Biochemist: The target is an antitoxin Xre/MbcA/ParS-like toxin-binding domain-containing protein: MTAEALAGRPHSRRTKPAASAAKSAAASRLAHIGTAGLGAQEDDLTFFLGLAPTEQSRLIRDGMEAVIVSRIATELLEIPVQTLLASLRLPSSTINRKIAQGERLSAGESDRAARTMLIYAQAKDVLEDGRLAAEWLLRPSVELGGERPLDTLDTQTGFDRVRDILVRLEHGVTV

The starting design is an antibody Fv, numbered sequentially along each chain: VH: QVQLKESGPGLVAPSQSLSITCTVSGFSLTSYRVNWVRQPPGKGLEWLGMILGAGITNYNSALKSRLSISKDNSKSQVFLKMNSLHTDDTARYYCARTERIFLDYWGQGTTLTVSS VL: DIQMTQSPASLSASVGETVTITCRASGNIINSLAWYQQKQGKSPQLLVYYASKLADGVPSRFSGSGSGTQYSLKINSLQPEDFGSYYCQHSFAIPLTFGGGTKLEIK

Co-folded model of the target and the binder:
């Protein structure tokens, strides 16, 4: 199929797929991710961000594909992989080995990756721009004692503080 | 159409300061990051630093004490300043845009000669 | 800092030949590698990013491969416009560093 054939298709105001068909496709994809690991497939980052919290927690406990760390750095934040590893306090030798071996992250390592994706998604929603969201994560914050939001996501406490800042920004509350 | 163009003084004496301007078009400096890279005559490329859309800067640590990168978003200009020039700073200086952590568009470069 | 060791430093080849240029990183860069072409007197141009993805408009006779610390750029069926210098560069960590370059000359 050529680009010209695609361009020739009628413009459609796409109707939503039937609710039962969409639910079946999502359930099948979740089952596949549960056995194969989340992080290797092209759309896995976007799919994870759209999941309910209970399903996200299960995938975190199961362990994500280690390559997801490099994908978060390069695809979402557009930063060097080492910058993300340093911020999350993930040892580069361990993560590099797991990526090379096709291994899964531990649950704790997966949780740090997940926290980063979740904060990015919330920042993107609040700021309405993915590049502004990524750079907001890199800008030192007075409320975080001069630390960058990205540097605090290695702990749940840091995640909660950053999330609360974003909630206040969304609702116009001075932080 | 994405374009970057550098302009600078050409010839500067040792111990003086360098100021080079990168003028961009076809993209917004608030949305894209811009790097500075230099190339000494007959030698390879050396990354100097970058400025992010929000104005955050990162520098090559070997040169950090002498470098300053800034920009004026409204004029679509990025500035490289370097103090305490040495003859080893003789090079062609490029600005380049970041896309997906790599340098997808480069300016033509401008030559700086540091000589008595 | 991660150093990039590029080989060969120079290479002579005829139109129609296939050549390979290699780049070794001093540490694992997890495919955070690009290849650039620089023709004499011109600025570098991005050819390959993420180790193996072709930049827009780059002919399919160029291909990148590798992982970990070892990467290669292959140019199939050389054309007259392919002669010039080639550089690898990593974006795994700050500072970004380039290989020493490979000058590809017509035989």
């Amino acid at each position: 199929m050529t680009a010209e054939a695609l361009a020739g298709r009628p413009h459609s105001r796409r109707t939503k797929p039937a609710a039962s068909a969409a639910k079946s496709a999502a359930a099948s994809r979740l089952a596949h991710i549960g056995t194969a690991g989340l992080g290797a497939q092209e759309d896995d980052l976007t799919f994870f961000l759209g999941l309910a919290p209970t399903e996200q927690s299960r995938l975190i406990r199961d362990g994500m594909e280690a390559v997801i760390v490099s994908r978060i750095a390069t695809e979402l934040l557009e930063i060097p992989v080492q910058t993300l590893l340093a911020s999350l306090r993930l040892p580069s030798s361990t993560i590099n080995r797991k990526i090379a071996q096709g291994e899964r992250l531990s649950a704790g390592e997966s949780d740090r990756a997940a926290r980063t994706m979740l904060i990015y998604a919330q920042a993107k929603d609040v700021l309405e721009d993915g590049r502004l969201a990524a750079e907001w994560l890199l800008r030192p914050s007075v409320e975080l004692g001069g630390e960058r939001p990205l540097d605090t996501l290695d702990t749940q406490t840091g995640f909660d503080r950053v999330r609360d800042i974003l909630v206040r920004l969304e609702h116009g509350v001075t932080v | 159409q994405v374009q970057l163009k550098e302009s600078g003084p050409g010839l500067v004496a040792p111990s003086q300061s360098l100021s080079i301007t990168c003028t961009v078009s076809g993209f917004s400096l608030t949305s894209y990051r811009v790097n500075w890279v230099r190339q000494p005559p007959g030698k390879g490329l050396e990354w100097l630093g970058m400025i992010l859309g929000a104005g955050i800067t990162n520098y090559n640590s070997a040169l950090k004490s002498r470098l300053s990168i800034s920009k004026d978003n409204s004029k679509s200009q990025v500035f490289l300043k370097m103090n305490s020039l040495h003859t080893d700073d003789t090079a062609r200086y490029y600005c380049a845009r970041t896309e997906r952590i790599f340098l997808d568009y480069w300016g033509q470069g401008t030559t700086l000669t540091v000589s008595s | 800092d991660i150093q990039m060791t590029q080989s060969p430093a120079s290479l002579s080849a005829s139109v129609g030949e296939t050549v390979t240029i290699t780049c070794r990183a001093s540490g694992n860069i997890i495919n955070s590698l690009a290849w650039y072409q620089q023709k004499q007197g011109k600025s570098p141009q991005l050819l390959v990013y993420y180790a193996s993805k072709l930049a827009d408009g780059v002919p399919s006779r160029f291909s990148g491969s590798g992982s970990g610390t070892q990467y290669s750029l292959k140019i199939n069926s050389l054309q007259p416009e392919d002669f010039g210098s080639y550089y690898c560069q990593h974006s795994f960590a700050i500072p970004l560093t380039f290989g020493g370059g490979t000058k590809l000359e017509i035989k």

How does it sit?

Structural biologist: All structures here are modelled, and every verdict on binding is a prediction from them, not a measurement. Heavy-chain Y32, R33 and E99 engage a charged target patch comprising E78, R131 and E135, while heavy-chain I101 rests against target T74, E78 and I79. CDR-L3 runs along target P80 to Q82, and CDR-L1 reaches target N96 and I99.

Biochemist: What does light-chain F92→S do?

Structural biologist: This CDR-L3 phenylalanine lies against target V81 and Q82, with backbone hydrogen bonds to both. Computed binding goes down. Serine keeps only the backbone bond to Q82, suggesting that the ring's packing matters. The starting design remains the incumbent.

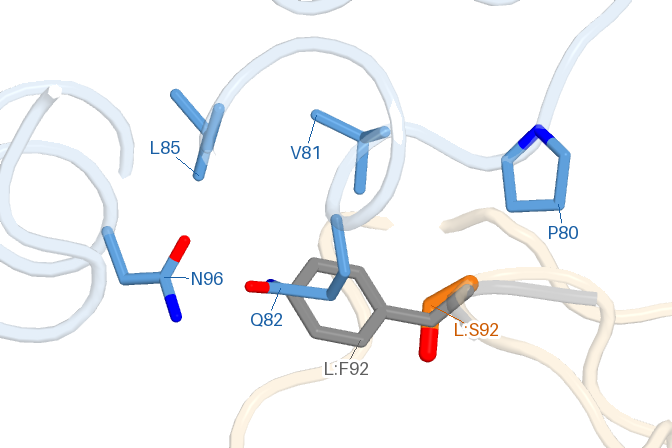
Light-chain F92→S near target V81 and Q82, with the old side chain gray, the new one orange and target residues blue. Dashes in these pictures mark polar contacts in a single prediction; the text counts only contacts that most of the models share.

Biochemist: And light-chain F92→Y?

Structural biologist: That adds a hydroxyl to the same ring on target V81 and Q82. The candidate outperforms in silico and becomes the incumbent. Tyrosine preserves those contacts and also packs against and hydrogen-bonds to target N96. It probably suits a site with nonpolar surface beside the ring and an amide at its tip.

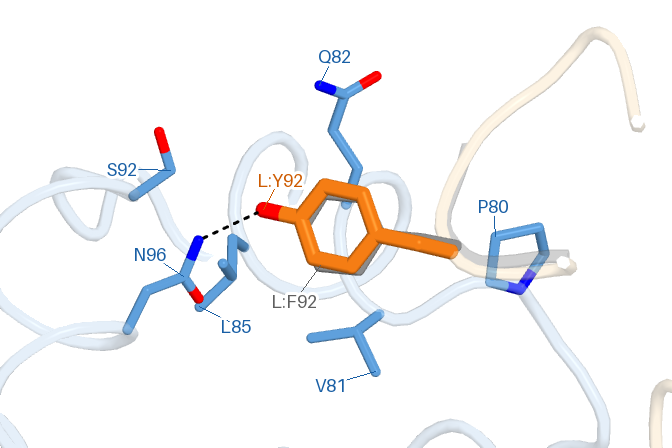
Light-chain F92→Y with target V81, Q82 and N96.

Biochemist: What about light-chain Y49→P/S91→G?

Structural biologist: Y49, in the framework, leans on target L38, and S91 grazes target P80 and V81. The pair is predicted to be neutral and is not kept. Proline has no steady contact, and glycine stays marginal. Meanwhile, heavy-chain R100 gains packing with target E78, and heavy-chain I101 with target P80, perhaps offsetting the loss.

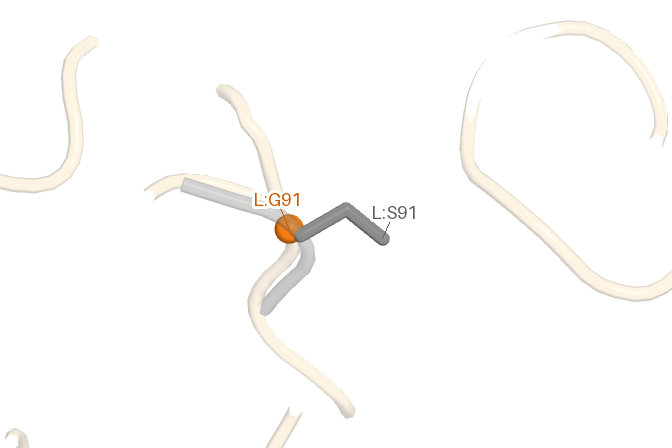
Light-chain S91→G, with no target residue close enough to draw.

Biochemist: How does light-chain K53→N/Y92→D fare?

Structural biologist: K53, in CDR-L2, hydrogen-bonds to the backbone of target G34 and T35, while Y92 holds target V81, Q82 and N96. This candidate is inferior by the score. The pose shifts, asparagine merely brushes target L38, and aspartate engages only target Q82. Losing the ring is a plausible cause, though the lysine's lost bonds may contribute.

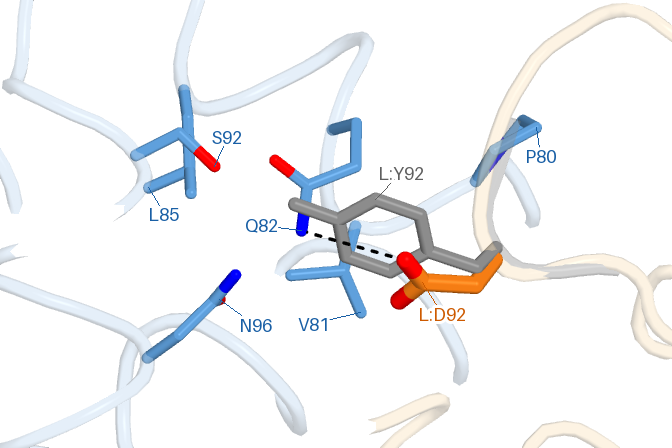
Light-chain Y92→D beside target V81, Q82 and N96.

Biochemist: Suppose heavy-chain G55→Y/light-chain Y49→M.

Structural biologist: The CDR-H2 glycine has no stable contact, and Y49 rests on target L38. Computed binding is about level, so the incumbent stays. The new tyrosine only skims target R139, and methionine finds no lasting partner. Light-chain I30 trades target I99 for V81, heavy-chain R33 loses its salt bridge to target E135, and heavy-chain I101 stops packing against target E78. The contacts don't explain why these losses cost so little.

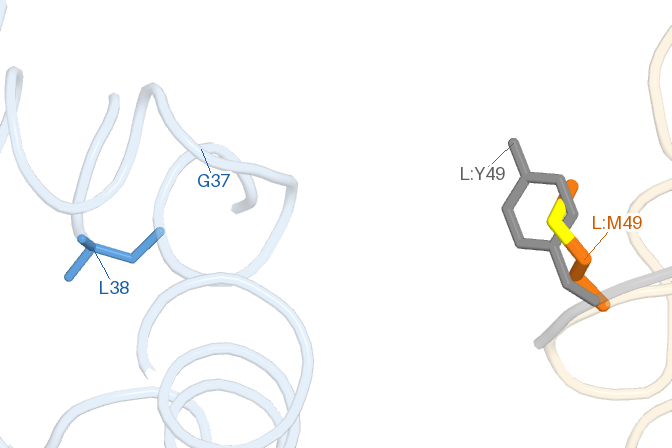
Light-chain Y49→M near target G37 and L38.

Biochemist: What comes of heavy-chain D104→A/light-chain L96→Y?

Structural biologist: Neither original residue, in CDR-H3 and CDR-L3 respectively, contacts the target steadily. The predicted effect is positive, and both mutations join light-chain Y92 in the incumbent. The new tyrosine packs against target P80, while alanine stays out of contact. The pose shifts, and heavy-chain R100 loses a backbone hydrogen bond to target E78. Aromatic rings pair well with proline, which may explain the gain, but removing the aspartate's charge could also help.

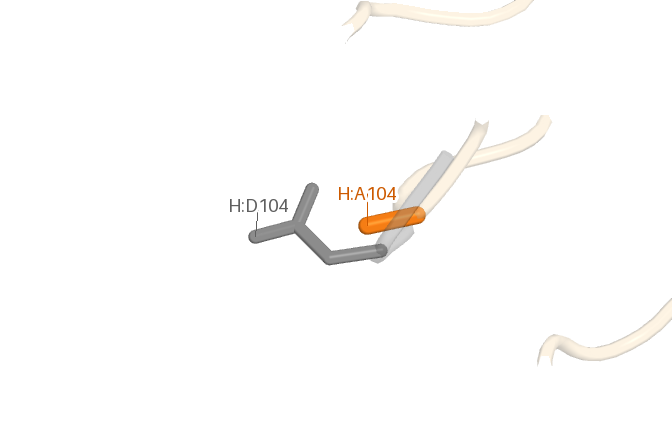
Heavy-chain D104→A, with no target residue near enough to show.

Biochemist: And heavy-chain R33→Y?

Structural biologist: This CDR-H1 arginine hydrogen-bonds to the backbone of target L77 and E78, packs against E78 and forms a salt bridge with target E135. The mutation is predicted to be deleterious. Tyrosine simply lies on E135. In the shifted pose, heavy-chain Y32 loses its hydrogen bond to target R131, although heavy-chain R100 gains packing with target E75. A neutral ring probably cannot replace a cation that links backbone carbonyls and a carboxylate.

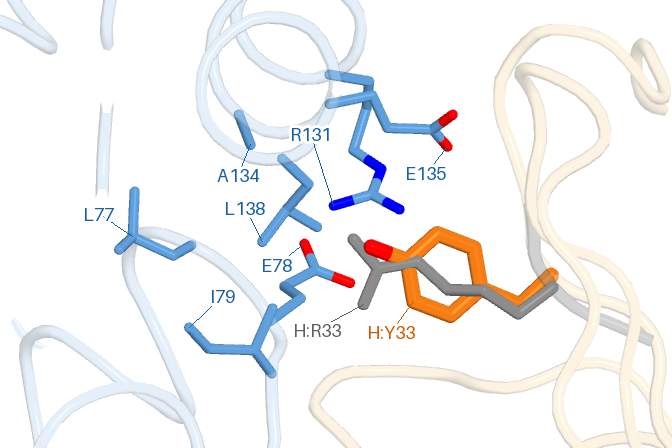
Heavy-chain R33→Y among target L77, E78, R131 and E135.

Biochemist: What about its neighbour, heavy-chain Y32→W?

Structural biologist: Y32 both packs against and hydrogen-bonds to target R131. The candidate roughly ties in silico and is not adopted. The pose moves, and tryptophan retains the packing without the bond. Aromatic contact with the arginine may be what counts, or the larger ring may compensate.

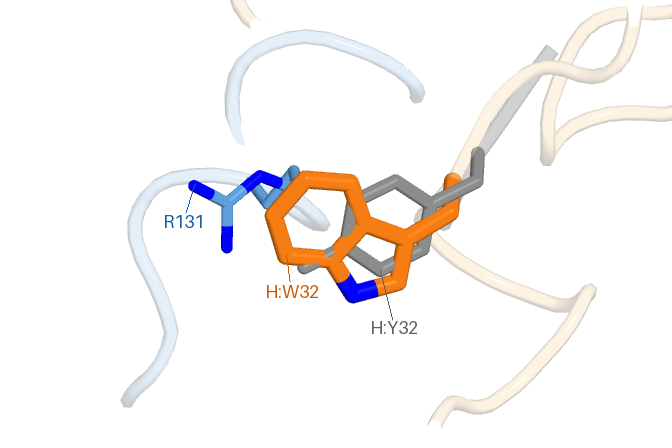
Heavy-chain Y32→W beside target R131.

Biochemist: What happens with light-chain I30→N/A93→G?

Structural biologist: I30 sits against target N96 and I99 on a helix, and A93 against target Q82. Computed binding goes down. Asparagine hydrogen-bonds to N96 but gives up the packing, and glycine hardly reaches the target. As the pose shifts, heavy-chain R100 gains contacts with target E75 and E78, but packing is lost between heavy-chain R33 and target E78, and between light-chain I94 and target P80. Reduced nonpolar contact is a likely cause, from either mutation or both.

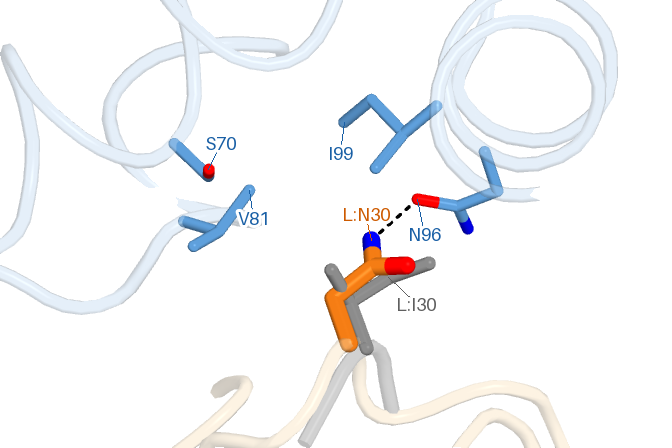
Light-chain I30→N with target V81, N96 and I99.

Biochemist: Consider heavy-chain I101→V/light-chain S91→L.

Structural biologist: I101 nestles against target T74, E78 and I79, while S91 just brushes target P80. This candidate underperforms in silico by a wide margin. Yet both new residues keep the same partners, and heavy-chain R100 adds packing with target E75, so the contacts don't explain it. The pose does shift, perhaps because leucine crowds the loops or valine fits less snugly.

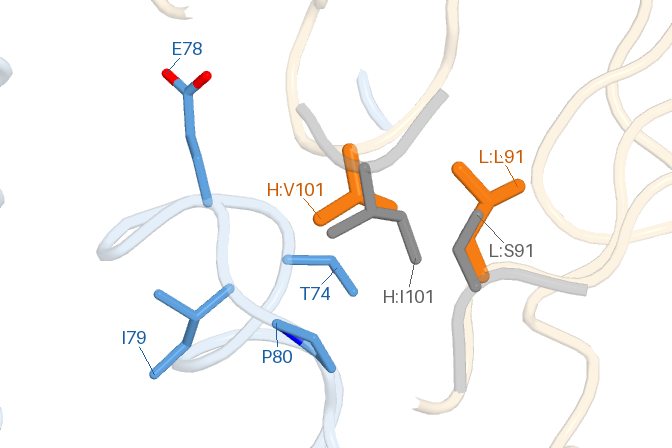
Heavy-chain I101→V/light-chain S91→L with target T74, E78, I79 and P80.

Biochemist: How about heavy-chain R100→K?

Structural biologist: This CDR-H3 arginine makes only glancing contact with target G39, T74, E75 and E78. The swap is predicted to be neutral, leaving the incumbent in place. The pose shifts, and lysine hydrogen-bonds to E78 through its backbone. With the charge preserved and the side chain little used, there is presumably not much to lose.

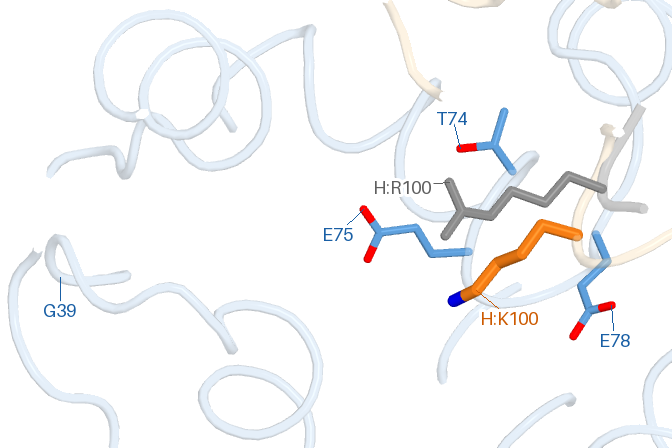
Heavy-chain R100→K near target G39, T74, E75 and E78.

Biochemist: And light-chain I30→R?

Structural biologist: Here the isoleucine on target N96 and I99 changes alone. The predicted effect is strongly negative. Arginine keeps only the I99 contact, and the pose shifts. Light-chain Y50 loses a hydrogen bond to target T74, and heavy-chain R33 its packing with target E78, though heavy-chain R100 regains its backbone bond there. A long, charged side chain seems ill suited to a spot where a compact hydrophobe fits.

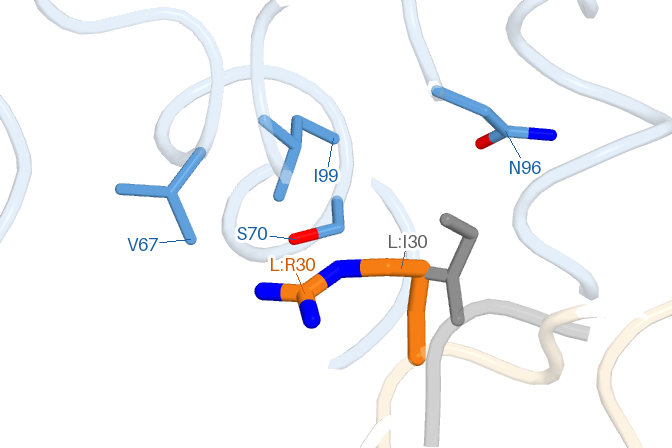
Light-chain I30→R among target V67, S70, N96 and I99.

Biochemist: What does light-chain Y92→K give?

Structural biologist: The tyrosine spans target V81, Q82 and N96. The candidate is far inferior by the score. Lysine packs against V81 and hydrogen-bonds to Q82, but loses N96 and the backbone bond to V81. The pose shifts, restoring the backbone bond from heavy-chain R100 to target E78. As with serine and aspartate, the likely problem is the missing ring.

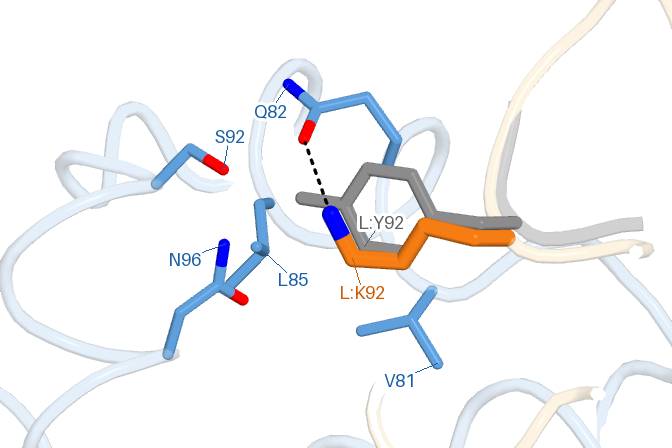
Light-chain Y92→K beside target V81, Q82 and N96.

Biochemist: What about heavy-chain S31→L/R33→D?

Structural biologist: S31 touches target R131, and R33 links target L77, E78 and E135. The pair underperforms in silico. Leucine packs against target R131 and L132 and makes a backbone hydrogen bond to R131, but aspartate puts a negative charge near E135. With the pose shifted, heavy-chain Y32 loses its bond to target R131, while heavy-chain R100 recovers its own to target E78. Trading a salt bridge for repulsion probably outweighs anything leucine adds.

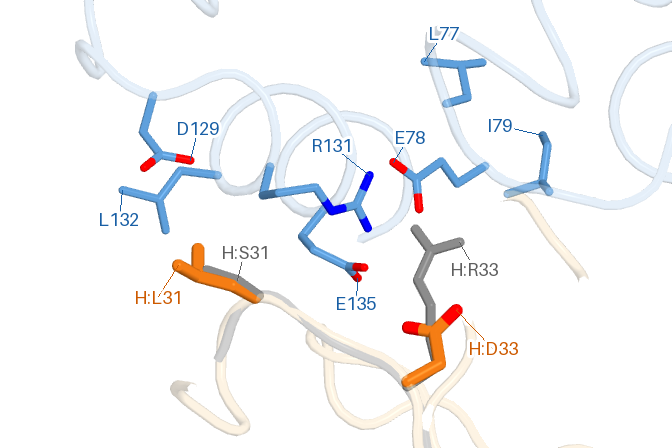
Heavy-chain S31→L/R33→D with target E78, R131, L132 and E135.

Biochemist: And light-chain A93→S?

Structural biologist: Alanine rests on target Q82. Computed binding is essentially unchanged, and the incumbent stays. Serine makes the same contact, its hydroxyl apparently adding nothing.

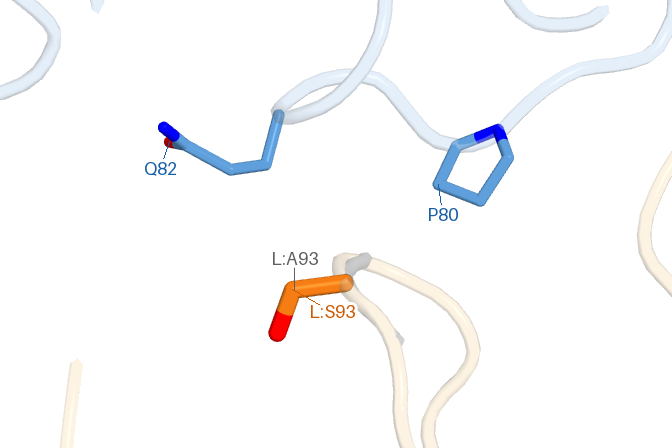
Light-chain A93→S near target P80 and Q82, with the old binder laid onto the new pose.

Biochemist: Which design comes out best overall?

Structural biologist: The one carrying heavy-chain D104→A and light-chain F92→Y/L96→Y. It is far superior to the start by the score, and its interface is predicted with confidence.

Its sequence is: VH: QVQLKESGPGLVAPSQSLSITCTVSGFSLTSYRVNWVRQPPGKGLEWLGMILGAGITNYNSALKSRLSISKDNSKSQVFLKMNSLHTDDTARYYCARTERIFLAYWGQGTTLTVSS VL: DIQMTQSPASLSASVGETVTITCRASGNIINSLAWYQQKQGKSPQLLVYYASKLADGVPSRFSGSGSGTQYSLKINSLQPEDFGSYYCQHSYAIPYTFGGGTKLEIK

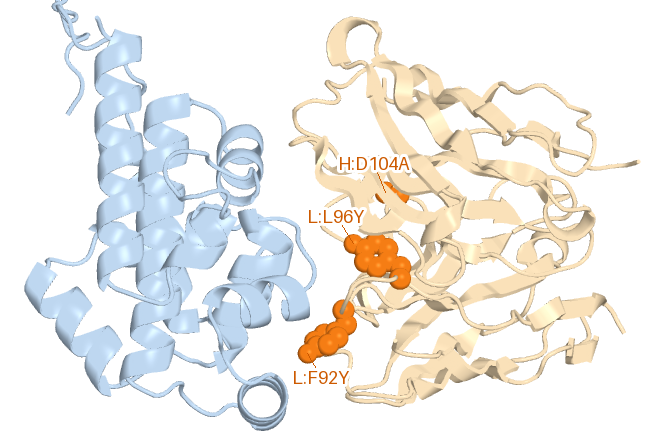
The whole final complex, with the target pale blue, the binder pale orange and side chains that differ from the start as orange spheres.

Biochemist: So what does this target want from a binder?

Structural biologist: On the heavy chain, the predictions favor arginine at 33 to bridge target L77, E78 and E135, and an aromatic residue at 32 against target R131. Heavy-chain E99 also pairs with R131, though no candidate varies it. On the light chain, they favor tyrosine at 92 across target V81, Q82 and N96, and isoleucine at 30 against target N96 and I99. Light-chain Y96 on target P80 is favored together with heavy-chain A104, their shares unresolved.

Conservative swaps at heavy-chain 100 and light-chain 93 appear tolerated. The predictions argue against removing the ring at light-chain 92, putting a charged or perhaps any polar residue at light-chain 30, losing the cation at heavy-chain 33, or shortening heavy-chain I101 while enlarging light-chain S91.